# Fitting a minibinder to biotin carboxyl carrier protein

How can a small helical protein cover a surface that mixes oily side chains, exposed backbone and charged groups? Burying hydrocarbon is generally favorable, but burying a polar group costs it its water, and it needs a partner in return. This is the problem posed by the target, the bacterial biotin carboxyl carrier protein of acetyl-CoA carboxylase.

Target sequence: MNIKEIKQLLNLIREHELAEFELERDGTRFSVKKYSKPPPHTTIMPPSIDYFSNKTNLIDQNKIETSDTKENKEDKNLHKIISPIVGTFYSSPAPDAAPYVSNDSKVTPNDTICIVEAMKVMNEIKAEVTGTIEKICVENGQAVEFGQALFLVRTNV

Starting binder, 65 residues with two helices: SPEYEEEEEEFMELEKELFEYASEIRRRMNRGEDYERLLNRWEELRIINELFLEEYEKFEERKAQ

All structures and effects here come from computation, with none measured in an experiment. Each step changes the parent, meaning the best design so far, and is compared with it.

## Step 1: E to Y at position 15

What happens when an acid in the first helix becomes aromatic? The design ranks higher and becomes the parent.

Binder E15 touches target A118 and M119 and hydrogen-bonds to N123. Y15 gives up that bond, but extends to I85 and V121 and hydrogen-bonds to the backbone of V86 and A118. Tyrosine plausibly suits this spot because its ring covers nonpolar surface while its hydroxyl satisfies backbone groups.

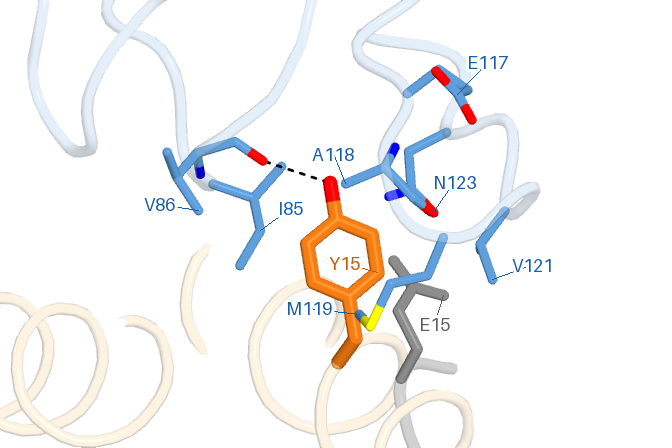
E to Y at position 15 near target I85, V86, A118 and M119, with the old side chain gray, the new one orange and target residues blue. These views use one predicted model apiece and draw its polar contacts as dashes; the description keeps to bonds found in a majority of the models.

## Step 2: M to Q at position 12, R to L at position 41, L to M at position 53

How do these changes across both helices fare? Together they are a predicted gain, and all carry forward.

Binder Q12 keeps methionine's contact with target V121 and adds a hydrogen bond to the M119 backbone. L41 still touches target E17 but loses arginine's salt bridges to E17 and E20. M53 meets target V86, as leucine did. The binder also shifts on the target, so no single change can take the credit.

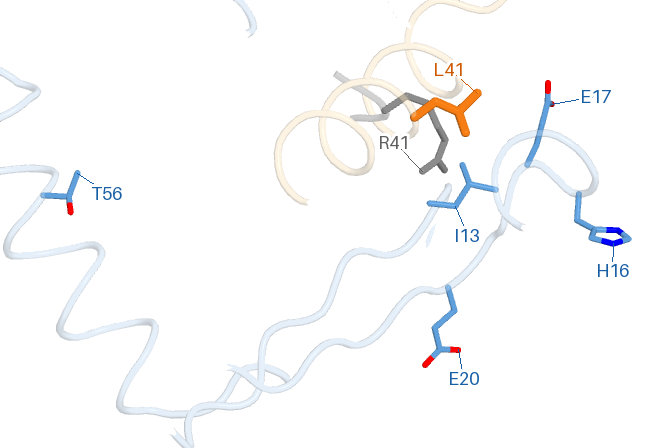
R to L at position 41, with target I13, H16, E17 and E20.

## Step 3: Y to A at position 15

What if this ring is cut back to a methyl group? The design scores far below the parent, which stays.

Binder A15 only grazes target M119. Gone are the backbone hydrogen bonds and the contacts with I85, A118 and V121. Tyrosine appears to be an anchor, although alanine removes ring and hydroxyl together and cannot separate their contributions.

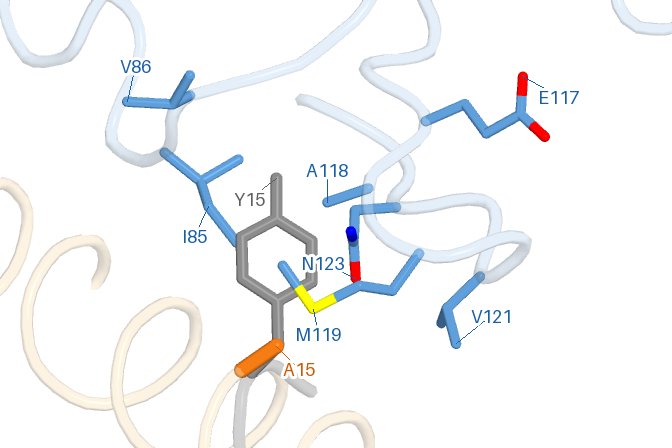
Y to A at position 15, with target I85, V86, A118, M119 and V121.

## Step 4: F to Q at position 19, I to L at position 47, N to H at position 49

What comes of two polar substitutions and an isomer swap? The result is much less likely to bind, by the model, and is dropped.

Binder Q19 retains target P84 and I85 but loses N123 and I125, while binder Y15 loses its bond to A118. L47 touches target F30 as before. H49 keeps F146, adds V86 and bonds to the target's P84 backbone. Losing the ring at 19 is a plausible cause, but this step does not isolate it.

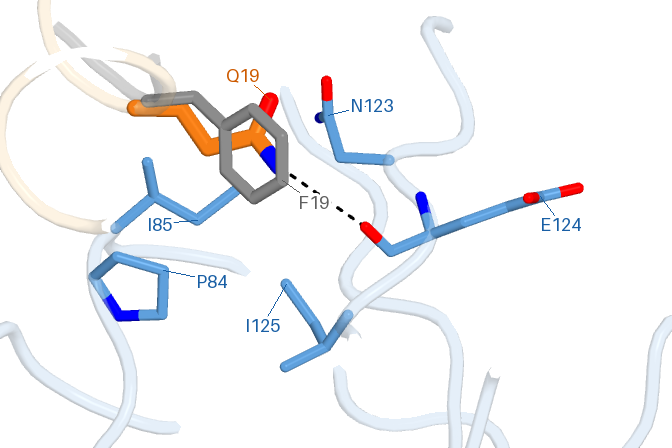
F to Q at position 19, with target P84, I85, N123 and I125.

## Step 5: R to K at position 46

Does the type of positive side chain matter here? The ranking is about the same, and the parent keeps arginine.

Either residue rests against target F146. Both have a hydrocarbon stem, which may be all this contact needs.

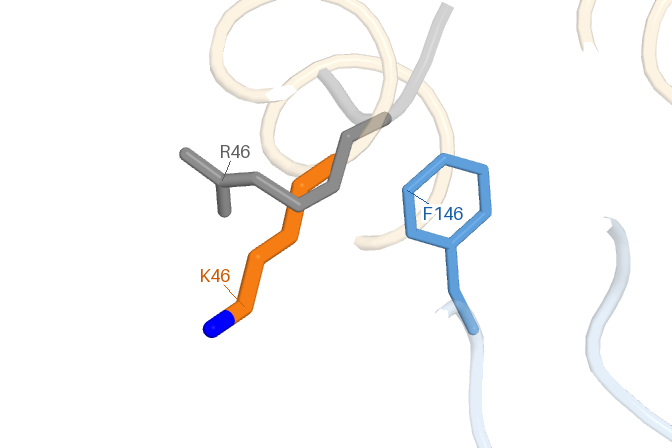
R to K at position 46, with target F146.

## Step 6: E to L at position 36

What does an oily residue do here in the second helix? It scores level with the parent and is not kept.

Binder E36 has no lasting target contact, whereas L36 reaches target Y35. That contact lies outside the main site and perhaps buries too little to matter.

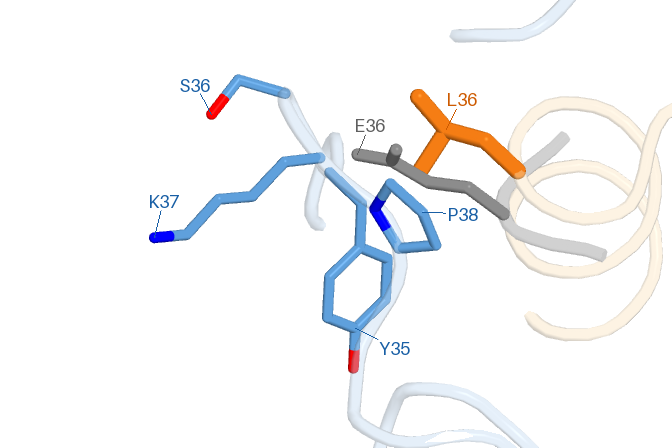
E to L at position 36, with target Y35 through P38.

## Step 7: E to D at position 13

What follows from shortening this acid? No real change is predicted, so glutamate stays.

Binder E13 forms a salt bridge with target K7 that D13 does not maintain. The pair may be worth little because water competes for both charges.

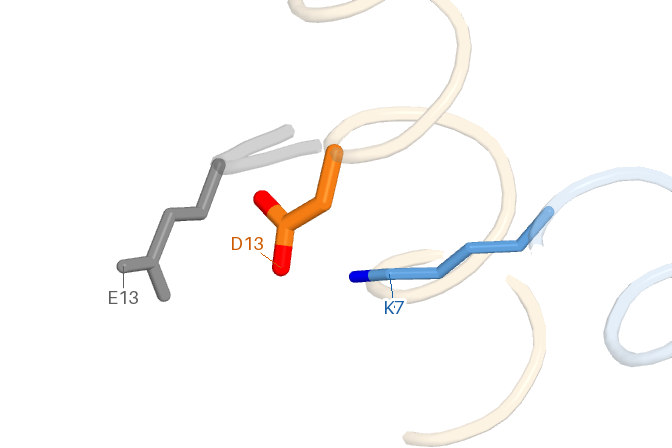
E to D at position 13, with target K7.

## Step 8: R to H at position 27

How does histidine compare with arginine? The two rank alike, and the parent is unchanged.

Binder R27 makes a salt bridge with target E128. H27 stays against E128 and hydrogen-bonds to it, suggesting that a polar partner serves without a full charge.

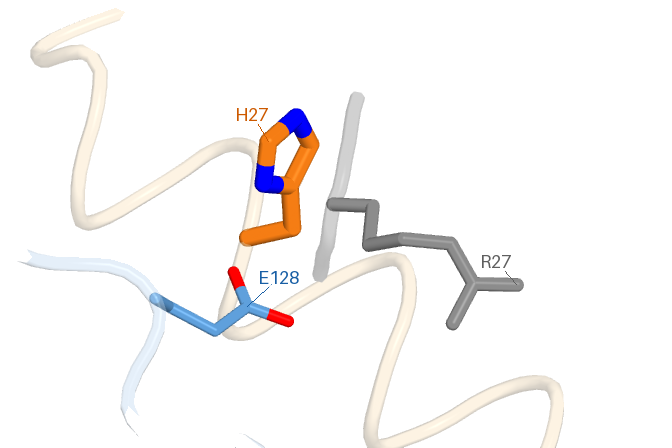
R to H at position 27, with target E128.

## Step 9: L to F at position 18

What does a larger hydrophobic residue do here? It is expected neither to help nor to hurt, and leucine remains.

Binder F18 adds target I85 and F146 to leucine's contact with L10. Meanwhile, binder Y15 loses its contact with target V121 and its bond to A118. The extra coverage may be offset by disturbing this neighbor.

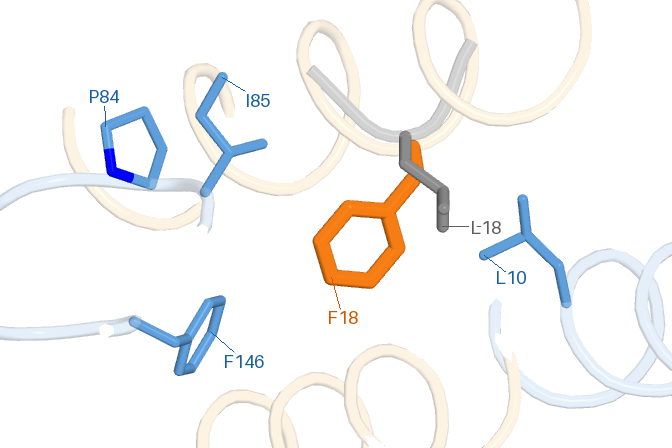
L to F at position 18, with target L10, I85 and F146.

## Step 10: F to V at position 19

And what does a smaller hydrophobic residue do next door? It brings a large predicted loss and is discarded.

Binder V19 keeps target I85 and N123 but no longer reaches P84 or I125. Binder W42 also loses P84, and Y15 its bond to A118. This lone change suggests that being oily is insufficient: phenylalanine's broad ring seems needed to span the patch. Valine's poor fit to helices may add to the cost.

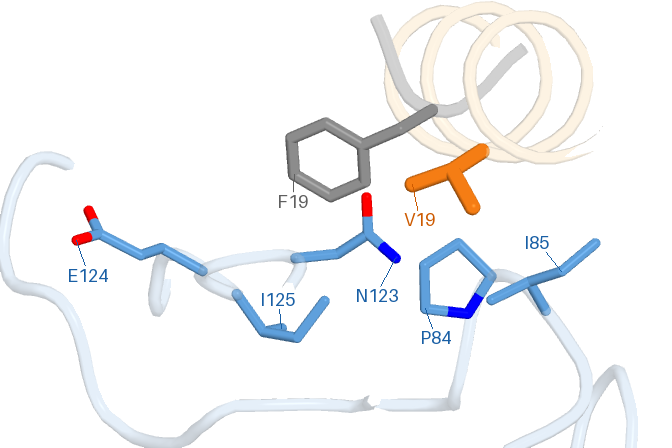
F to V at position 19, with target P84, I85, N123 and I125.

## Step 11: F to L at position 52

How does a similar reduction fare in the second helix? It scores above the parent and replaces it.

Both side chains touch target M119, so the direct contact does not explain the gain. Elsewhere, binder L18 gains target I85 and binder N49 gains V86, while binder R26 loses a bond to the K126 backbone. Leucine may let the helices settle closer to the target's loop.

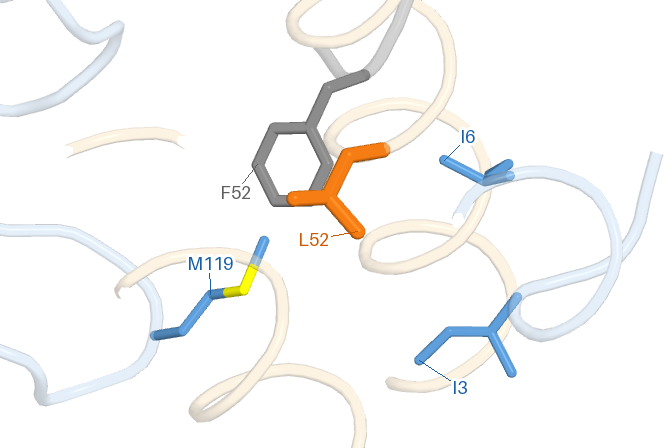
F to L at position 52, with target I3, I6 and M119.

## Step 12: F to S at position 19, R to Y at position 26, N to W at position 40

What if one ring is removed and two are added elsewhere? The combination is expected to hurt, and the parent stands.

Binder S19 retains only target I85. Y26 still touches target I82, but loses P84 and the E128 salt bridge, and its backbone hydrogen bond moves from I82 to K80. W40 exchanges target Y35 for A19 and P39. The outcome fits the importance of F19, though the other changes could add to the loss or soften it.

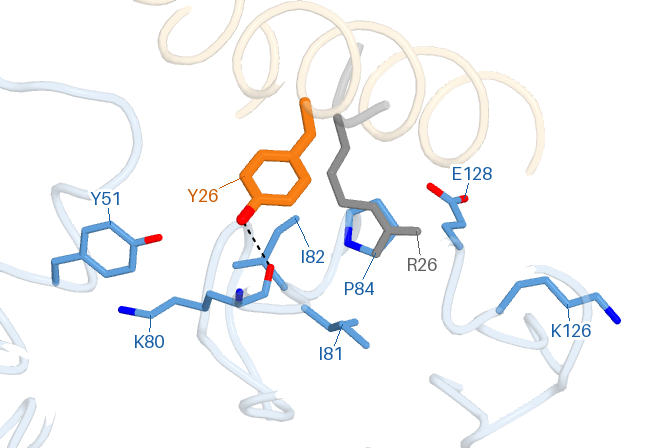
R to Y at position 26, with target K80, I82, P84 and E128.

## Step 13: L to F at position 18, L to G at position 41, L to I at position 45

How does the design respond when these leucines change together? It ranks far lower and is set aside.

Binder F18 touches target L10 as well as I85, G41 loses target E17, and I45 keeps F146. The binder shifts, and its Y15 again loses V121 and the A118 bond. F18 alone was neutral in an earlier parent, so suspicion falls on helix-weakening glycine or branched isoleucine, though neither is tested alone.

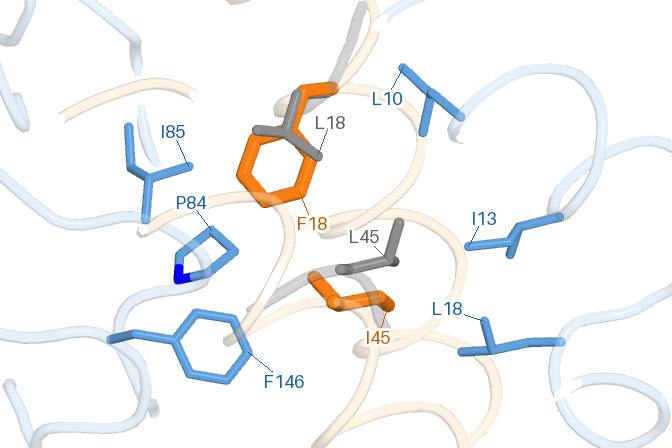
L to F at position 18 and L to I at position 45, with target L10, I13, I85 and F146.

## Step 14: F to M at position 19, R to N at position 26, R to E at position 28

What results from replacing a ring and two positive charges? By the model, binding becomes far less likely, so none of these carries forward.

Binder M19 reaches target P84, I85 and N123, but misses I125, as does every replacement tried here. N26 keeps only a contact with target I82, losing P84, the backbone bond and the E128 salt bridge. E28 loses arginine's salt bridge to target E17, which it would now tend to repel. The blame cannot be divided among them.

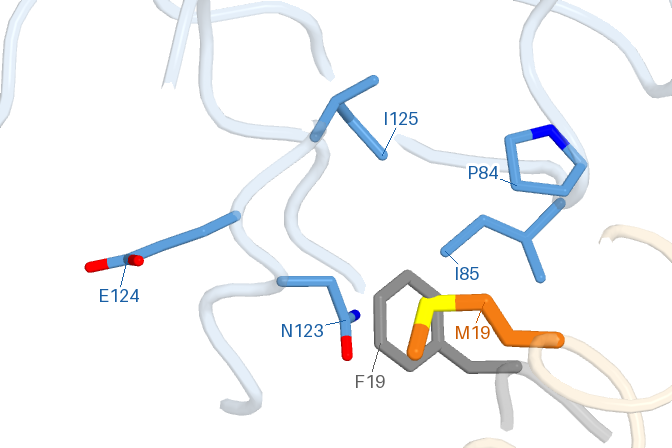
F to M at position 19, with target P84, I85, N123 and I125.

## Step 15: N to E at position 40

What does a negative charge do at this position? The prediction hardly moves, and asparagine stays.

Binder N40 touches target Y35, while E40 has no persistent partner. As in step 6, contact with Y35 seems to count for little.

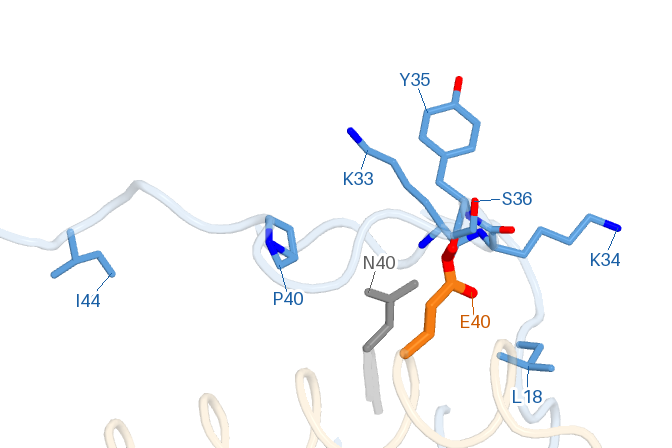
N to E at position 40, with target K33, K34 and Y35.

## Step 16: E to I at position 43

What happens when this acid becomes a branched hydrocarbon? The design roughly ties with the parent, which is retained.

Neither binder residue makes a stable contact with the target, which probably explains the indifference.

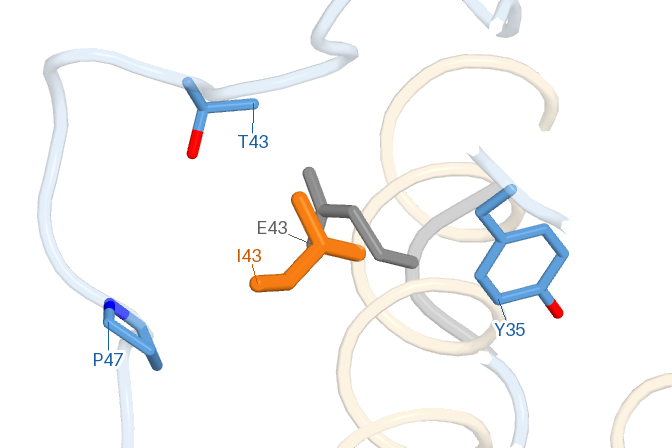
E to I at position 43, with target Y35, T43 and P47.

## The resulting design

The best design is the one from step 11, carrying Q12, Y15, L41, L52 and M53. It ranks far higher than the start, and its interface is predicted with confidence.

Final sequence: SPEYEEEEEEFQELYKELFEYASEIRRRMNRGEDYERLLNLWEELRIINELLMEEYEKFEERKAQ

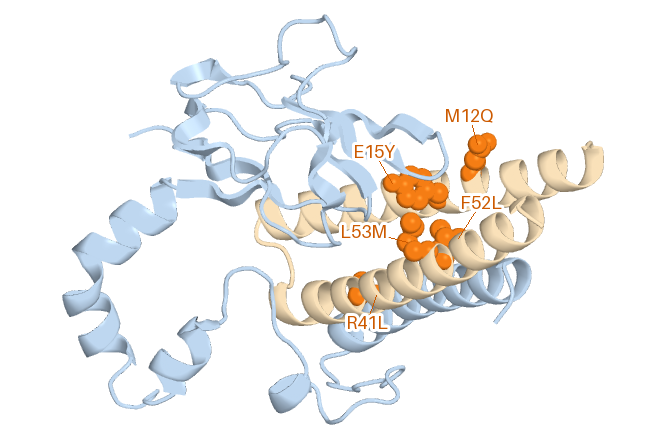
The whole final complex, with the target pale blue, the binder pale orange and side chains that differ from the start as orange spheres.

## What this target wants

The predictions favor two aromatic anchors on the binder's first helix. Tyrosine at 15 covers target I85, A118, M119 and V121 while bonding to backbone, and phenylalanine at 19 spans P84, I85, N123 and I125. On the second helix, leucine is preferred to phenylalanine at 52, beside target M119. Q12, L41 and M53 are favored as a set. Binder R26, which bonds to the target's I82 backbone and E128, is worth keeping, though it was changed only in combinations.

The predictions argue against shrinking either anchor and, less certainly, against glycine at 41 combined with isoleucine at 45. Binder positions 13, 27, 36, 40, 43 and 46 tolerate the single changes tried. An extra contact alone earns little, and the model favors side chains that fit the target's 84–86 and 118–125 stretches without dislodging their neighbors.